# Antibody Fv variants against a Bacillaceae HNH domain-containing protein

Target, an HNH domain-containing protein from Bacillaceae: MAAIPKPNHKRRVPKRVNRGKFNKETREKVNDRDRGLCQQCGQVGTEVHHVMFKSRGGRGVFTNALTLCNGCHIQVHKDNELADYWIDVYTDRYGPNFYKDEWDLR

Starting Fv, numbered sequentially along each chain: VH: EVQLLESGGGLVQPGGSLRLSCAASGLNSKYMDSTWVRQAPGKGLEWVSGINGYSGSTYYADSVKGRFTISRDNSKNTLYLQMNSLRAEDTAVYYCAKSYQPGIPFRYWGQGTLVTVSS VL: DIQMTQSPSSLSASVGDRVTITCRSSQGISSFLAWYQQKPEKAPQSLIYAADSLESGVPSRFSGSGSGTDFTLTISNLQPEDFATYYCQQNYSYPWTFGGGTKVEIK

Every structure and binding outcome here was computed, and none was measured.

## Variant 1

VH Tyr100 to Lys with VH Tyr108 to Phe gave a predicted regression from the template, meaning the best design so far. In CDR-H3, VH Tyr100 had lain against target Val89 and hydrogen-bonded to Tyr85 and Asp92, while VH Tyr108 only grazed Asp92. (Residues without VH or VL are the target's.) The variant could not be placed reliably, so its contacts offered no explanation.

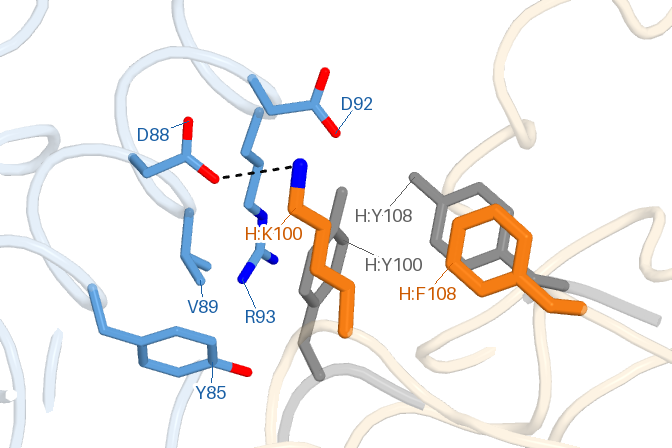
VH Tyr100 to Lys and Tyr108 to Phe near target Tyr85, Val89 and Asp92, with old side chains gray, new ones orange and target residues blue. Throughout, dashed lines are the polar contacts of just the one model drawn; some don't hold up in repeat predictions, and the text doesn't count them.

## Variant 2

For VH Gly103 to Tyr with VL Tyr49 to Arg, predicted affinity rose sharply, and this became the template. Neither position had made steady contact. VH Tyr103 now lay against Leu37 and Gly42, its backbone bonding to Arg35, and framework VL Arg49 met Arg93 despite their like charges. The added contact area probably outweighed that repulsion and the loss of VH Tyr100's bond to Asp92.

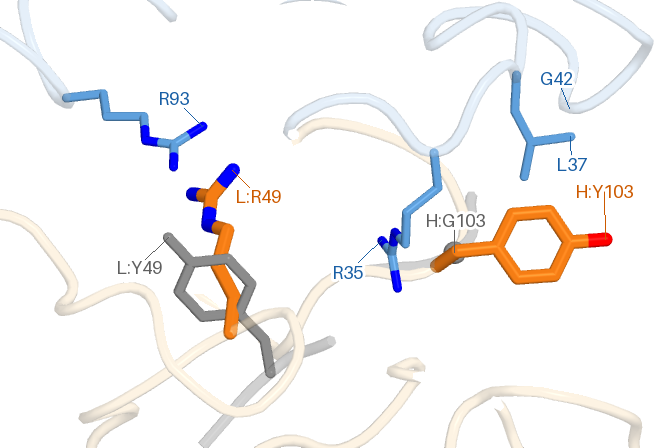
VH Gly103 to Tyr and VL Tyr49 to Arg, with target Arg35, Leu37, Gly42 and Arg93.

## Variant 3

With VH Tyr54 to Ser and VL Arg49 to Tyr, the Fv should bind far less avidly than the template. The CDR-H2 tyrosine had covered Gln40, Cys41 and Cys72, whereas serine reached only Gln40. VL Tyr49 hardly met Arg93. Both sites gave up contact, and either could have contributed.

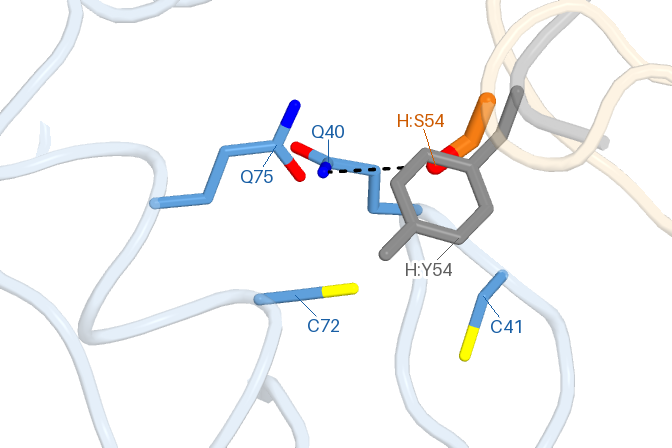
VH Tyr54 to Ser beside target Gln40, Cys41 and Cys72.

## Variant 4

VH Tyr54 to Arg with VH Ile104 to Thr was a modelled step backward. VH Arg54 bonded to the Gln40 backbone but left both cysteines, and VH Thr104 lost isoleucine's faint touch on Arg35. A hydrogen bond may have been poor compensation for a ring's broad face.

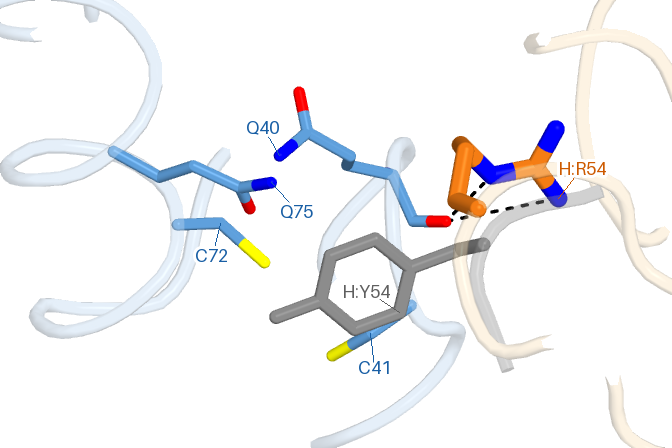
VH Tyr54 to Arg near target Gln40, Cys41 and Cys72.

## Variant 5

For VH Ile104 to Asp with VL Trp96 to Phe, computed affinity improved, and both were carried forward. Where isoleucine had brushed Arg35, VH Asp104 formed a salt bridge with Arg93. VH Tyr100 bonded to Asp92 again and VH Gln101 to Arg93, although VH Tyr103 lost its bond to Arg35. VL residue 96 had no steady contact in either form, making the new charge pair the likelier, though unisolated, cause.

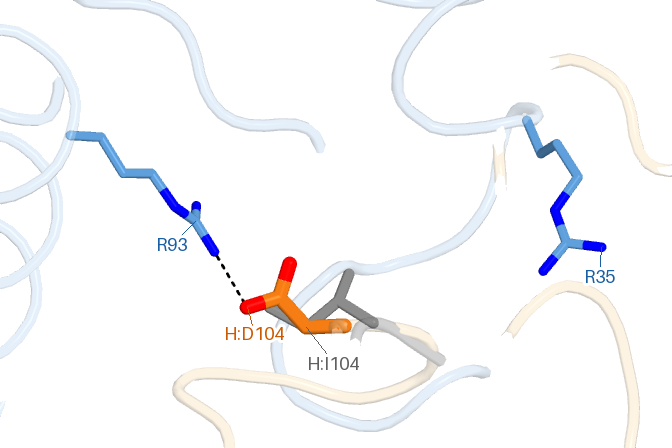
VH Ile104 to Asp, with target Arg35 and Arg93.

## Variant 6

An Fv bearing VH Met32 to Tyr and VH Gln101 to Thr should bind less avidly than the template. In CDR-H1, VH Tyr32 met Tyr85 as methionine had. VH Thr101 still touched Gln39 and Trp86 but lost glutamine's hydrogen bonds to Gln39 and Arg93, probably for lack of reach. The VH Lys30 salt bridge to Glu81 also disappeared.

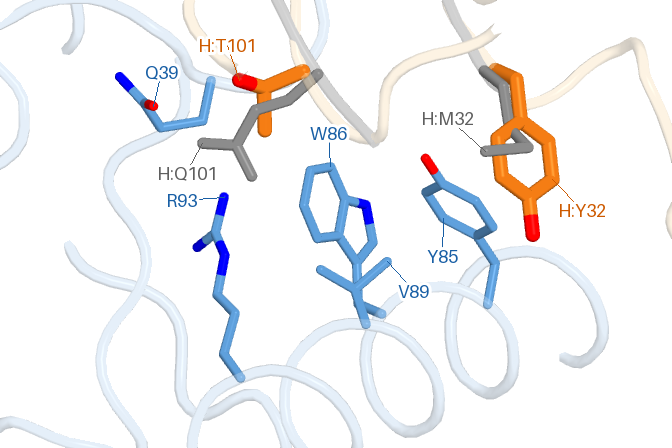
VH Gln101 to Thr and Met32 to Tyr, with target Gln39, Tyr85, Trp86 and Arg93.

## Variant 7

VH Tyr31 to Trp with VH Tyr100 to Lys was predicted to set binding back. VH Trp31 kept Leu82 and Tyr85 but, lacking the hydroxyl, lost the bonds to Asp79 and Glu81. VH Lys100 stayed against Val89 and formed a salt bridge with Asp92, yet even this complementary charge did not rescue the pair.

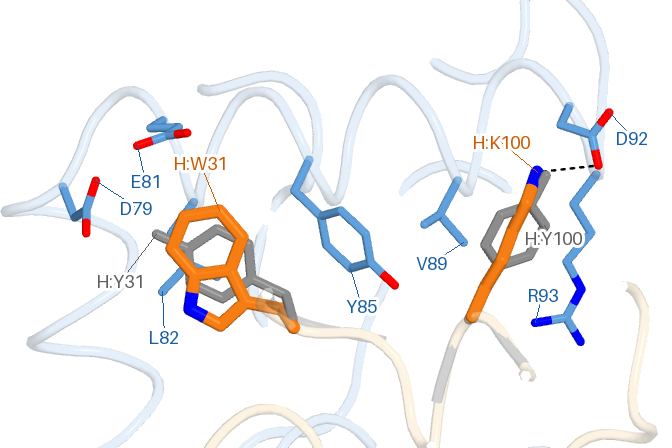
VH Tyr100 to Lys and Tyr31 to Trp, with target Asp79, Glu81, Tyr85 and Asp92.

## Variant 8

For VH Gln101 to Tyr with VH Arg107 to Pro, expected affinity fell steeply. VH Tyr101 gained Val89 and still bonded to Arg93, but no longer to Gln39. Proline removed the VH Arg107 salt bridge to Asp92, and the VH Asp104 bridge to Arg93 went too. Losing this charge pairing plausibly mattered, and proline may also have strained CDR-H3.

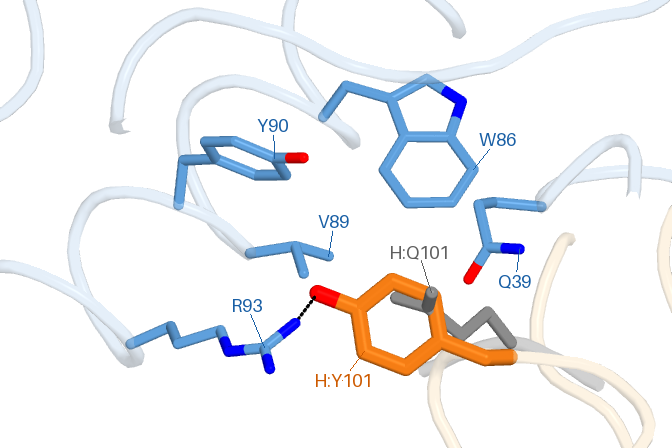
VH Gln101 to Tyr among target Gln39, Trp86, Val89 and Arg93.

## Variant 9

With VH Tyr54 to Phe and VH Asp104 to Ile, the Fv should bind about as avidly as the template, which was retained. The pose shifted, and VH Phe54 traded the cysteines for Leu82, Tyr85 and Trp86, keeping Gln40 and bonding through its backbone to Gln75. VH Ile104 gave up the Arg93 salt bridge. A hydrophobic gain may have offset an electrostatic loss.

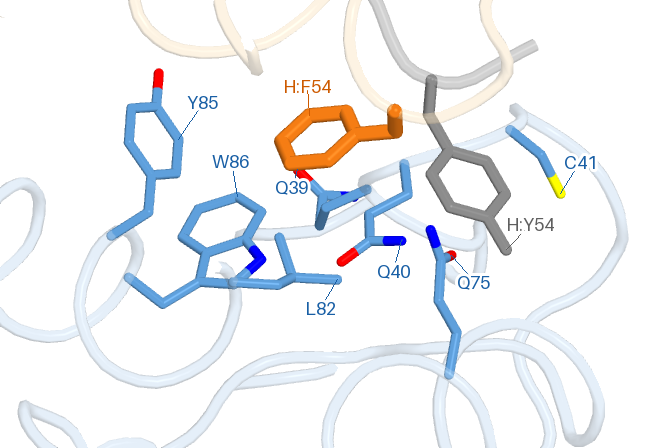
VH Tyr54 to Phe, with target Gln40, Gln75, Leu82, Tyr85 and Trp86.

## Variant 10

VH Asn28 to Gly with VH Lys30 to Asp made essentially no predicted difference, and neither was kept. The asparagine's hydrogen bond and the lysine's salt bridge to Glu81 both vanished, as did VH Tyr31's bond to it, while VH Ser29 picked one up. These particular links appeared dispensable, perhaps because water competes well for such polar groups.

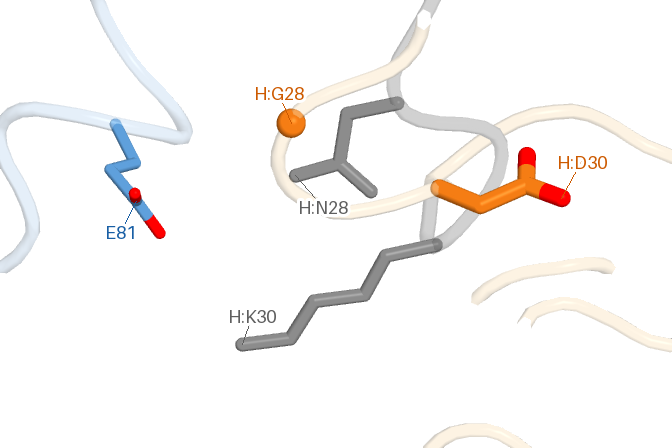
VH Asn28 to Gly and Lys30 to Asp beside target Glu81.

## Variant 11

For VH Tyr54 to Lys with VL Tyr92 to Phe, modelled affinity dropped far below the template's. VH Lys54 retained only Gln40, again suggesting that a flexible cation substitutes poorly for a ring. In CDR-L3, VL Phe92 also lost the tyrosine's packing and backbone bond with Arg35, so the cost could not be assigned to one site.

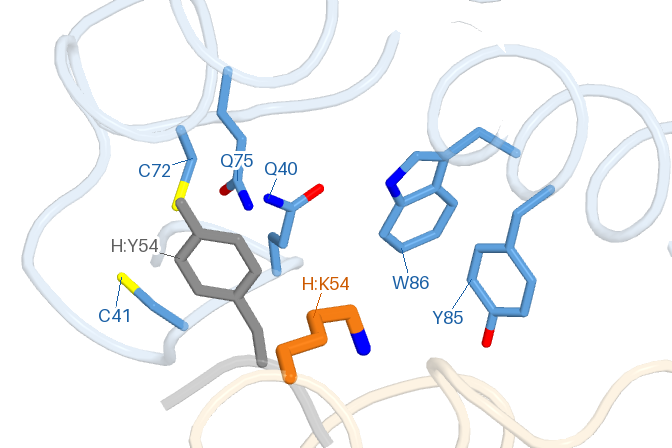
VH Tyr54 to Lys near target Gln40, Cys41 and Cys72.

## Variant 12

The Fv with VH Tyr31 to Asn and VH Asp104 to Glu should bind less avidly than the template. VH Asn31 touched only Tyr85, abandoning Asp79, Glu81 and Leu82. The longer VH Glu104 paired with Arg35 instead of Arg93, so conserving the charge did not conserve the partner.

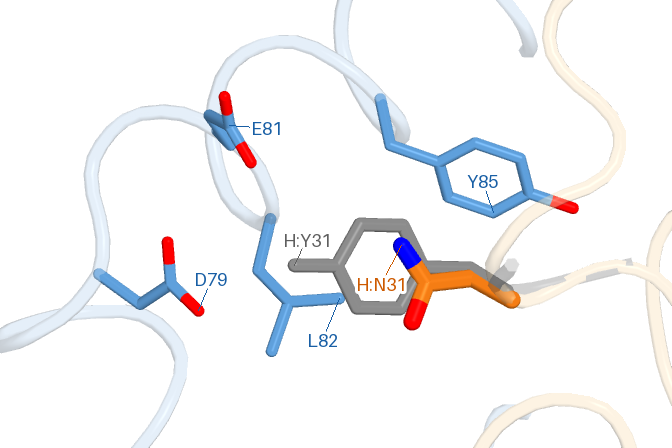
VH Tyr31 to Asn, with target Asp79, Glu81, Leu82 and Tyr85.

## Variant 13

VH Asp104 to Phe with VL Ser56 to Asp gave a large predicted regression. VH Phe104 rested against Arg93 but could not replace the salt bridge. In CDR-L2, VL Asp56 lost serine's hydrogen bond to Asp92 and scarcely touched it, as might be expected of neighboring carboxylates.

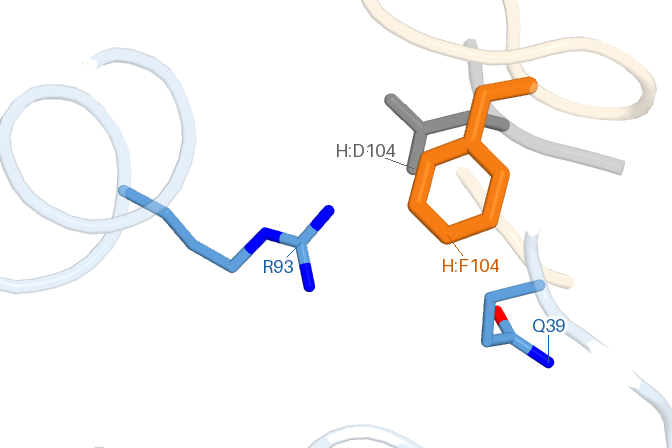
VH Asp104 to Phe near target Gln39 and Arg93.

## Variant 14

For VH Tyr100 to Glu with VH Pro102 to Phe, computed affinity declined. VH Glu100 kept Val89 and the backbone bond to Tyr85, but put negative charge beside Asp92, where tyrosine had hydrogen-bonded. VH Phe102 exchanged proline's Gln40 contact for Gln39, Cys41 and Gly42, adding a main-chain bond to Gln39. Repulsion may have outweighed those gains.

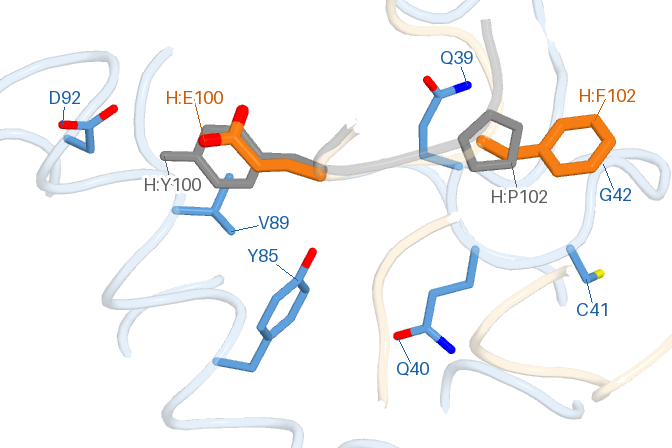
VH Tyr100 to Glu and Pro102 to Phe, with target Gln39, Cys41, Gly42 and Asp92.

## Variant 15

With VH Asn28 to Tyr and VH Tyr31 to Thr, the Fv should bind much less avidly than the template. VH Thr31 kept only Tyr85, losing Asp79, Glu81 and Leu82. The pose shifted, with VH Tyr28 leaving Glu81 for Thr91 and Asp92, and VH Met32 coming off Tyr85. Either the new ring drew CDR-H1 away or the old one had anchored it, or both.

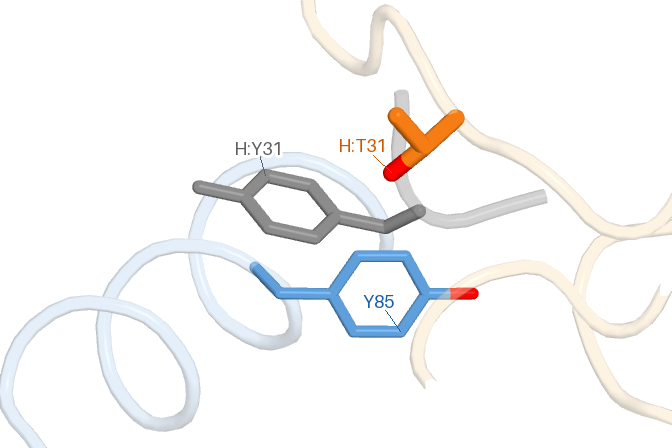
VH Tyr31 to Thr beside target Tyr85, with the old binder laid onto the new pose.

## Variant 16

VH Ser99 to Thr with VH Asp104 to Ile was a major predicted setback. VH residue 99 only skimmed Tyr85 in either form. VH Ile104 again forfeited the Arg93 salt bridge, while VL Arg49 lost Arg93 and VL Ser56 its bond to Asp92. Unlike in variant 9, there was no VH Phe54 that might compensate.

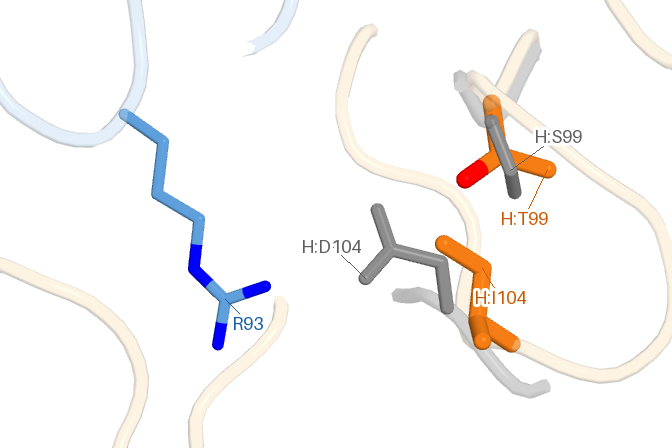
VH Asp104 to Ile and Ser99 to Thr, with target Arg93.

## Variant 17

For VH Tyr54 to Phe with VH Pro105 to Ser, predicted affinity improved, and the pair entered the template. VH Phe54 again left the cysteines for Leu82, Tyr85 and Trp86 while holding Gln40, this time with the VH Asp104 bridge intact. Shedding the hydroxyl probably suited that hydrophobic patch. VH residue 105 had no steady contact before or after, though an effect on the loop remained possible. VL Ser31 took over the Arg35 bond from VL Tyr92.

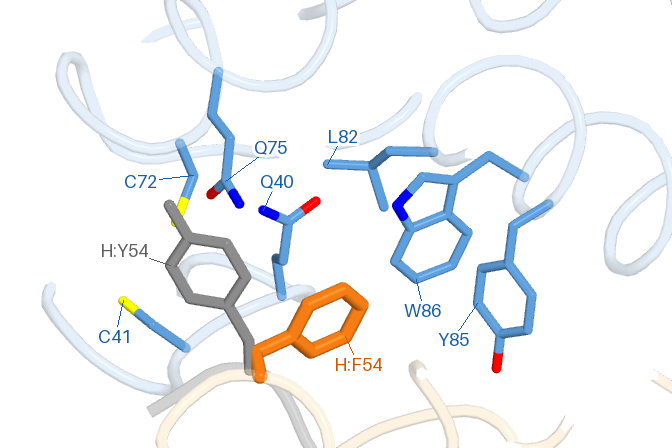
VH Tyr54 to Phe, with target Gln40, Leu82, Tyr85 and Trp86.

## Variant 18

An Fv with VH Asp33 to Asn and VL Arg49 to Tyr should bind about as avidly as the template, which stayed in place. VH residue 33 made no steady contact either way. VL Tyr49 removed the like charge near Arg35 and Arg93, lay against Arg93 and bonded to its backbone, but VH Gln101 lost its bond to that residue. Arginine thus seemed inessential at VL 49 in this background.

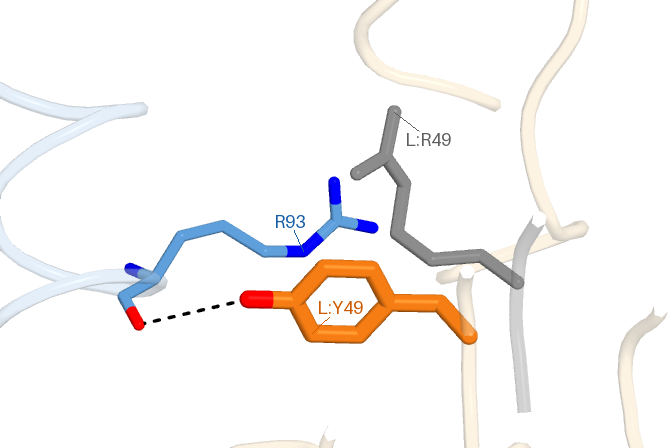
VL Arg49 to Tyr beside target Arg93.

## The final design and what the target wants

Variant 17 was the best overall, predicted to bind far better than the start through a confidently modelled interface. It carried VH Phe54, Tyr103, Asp104 and Ser105, with VL Arg49 and Phe96.

Final sequence: VH: EVQLLESGGGLVQPGGSLRLSCAASGLNSKYMDSTWVRQAPGKGLEWVSGINGFSGSTYYADSVKGRFTISRDNSKNTLYLQMNSLRAEDTAVYYCAKSYQPYDSFRYWGQGTLVTVSS VL: DIQMTQSPSSLSASVGDRVTITCRSSQGISSFLAWYQQKPEKAPQSLIRAADSLESGVPSRFSGSGSGTDFTLTISNLQPEDFATYYCQQNYSYPFTFGGGTKVEIK

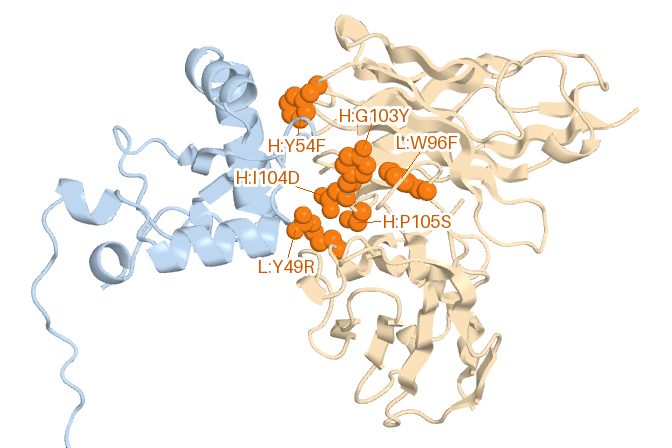
The whole final complex, with the target pale blue, the binder pale orange and side chains that differ from the start as orange spheres.

Because replacements came in pairs, preferences at single positions remained inferences. The predictions favored aromatic cover over the target's helical Leu82, Tyr85, Trp86 and Val89: phenylalanine at VH 54, and tyrosines at VH 31 and 100, which also bonded to neighboring acids. They favored complementary charges at Asp92 and Arg93, supplied by VH Arg107 and Asp104, with VH Gln101 linking Arg93 to Gln39. VL Ser31 and Phe32 met the Arg35 and Leu37 loop. VH Tyr103 arrived with the largest gain but held no steady contact in the final model, and VH 28, VH 30 and VL 49 appeared tolerant.

The predictions argued against small or positively charged residues at VH 54, replacing the tyrosines at VH 31 or 100, threonine or tyrosine at VH 101, giving up VH Asp104 or Arg107, and placing acids beside target Asp92.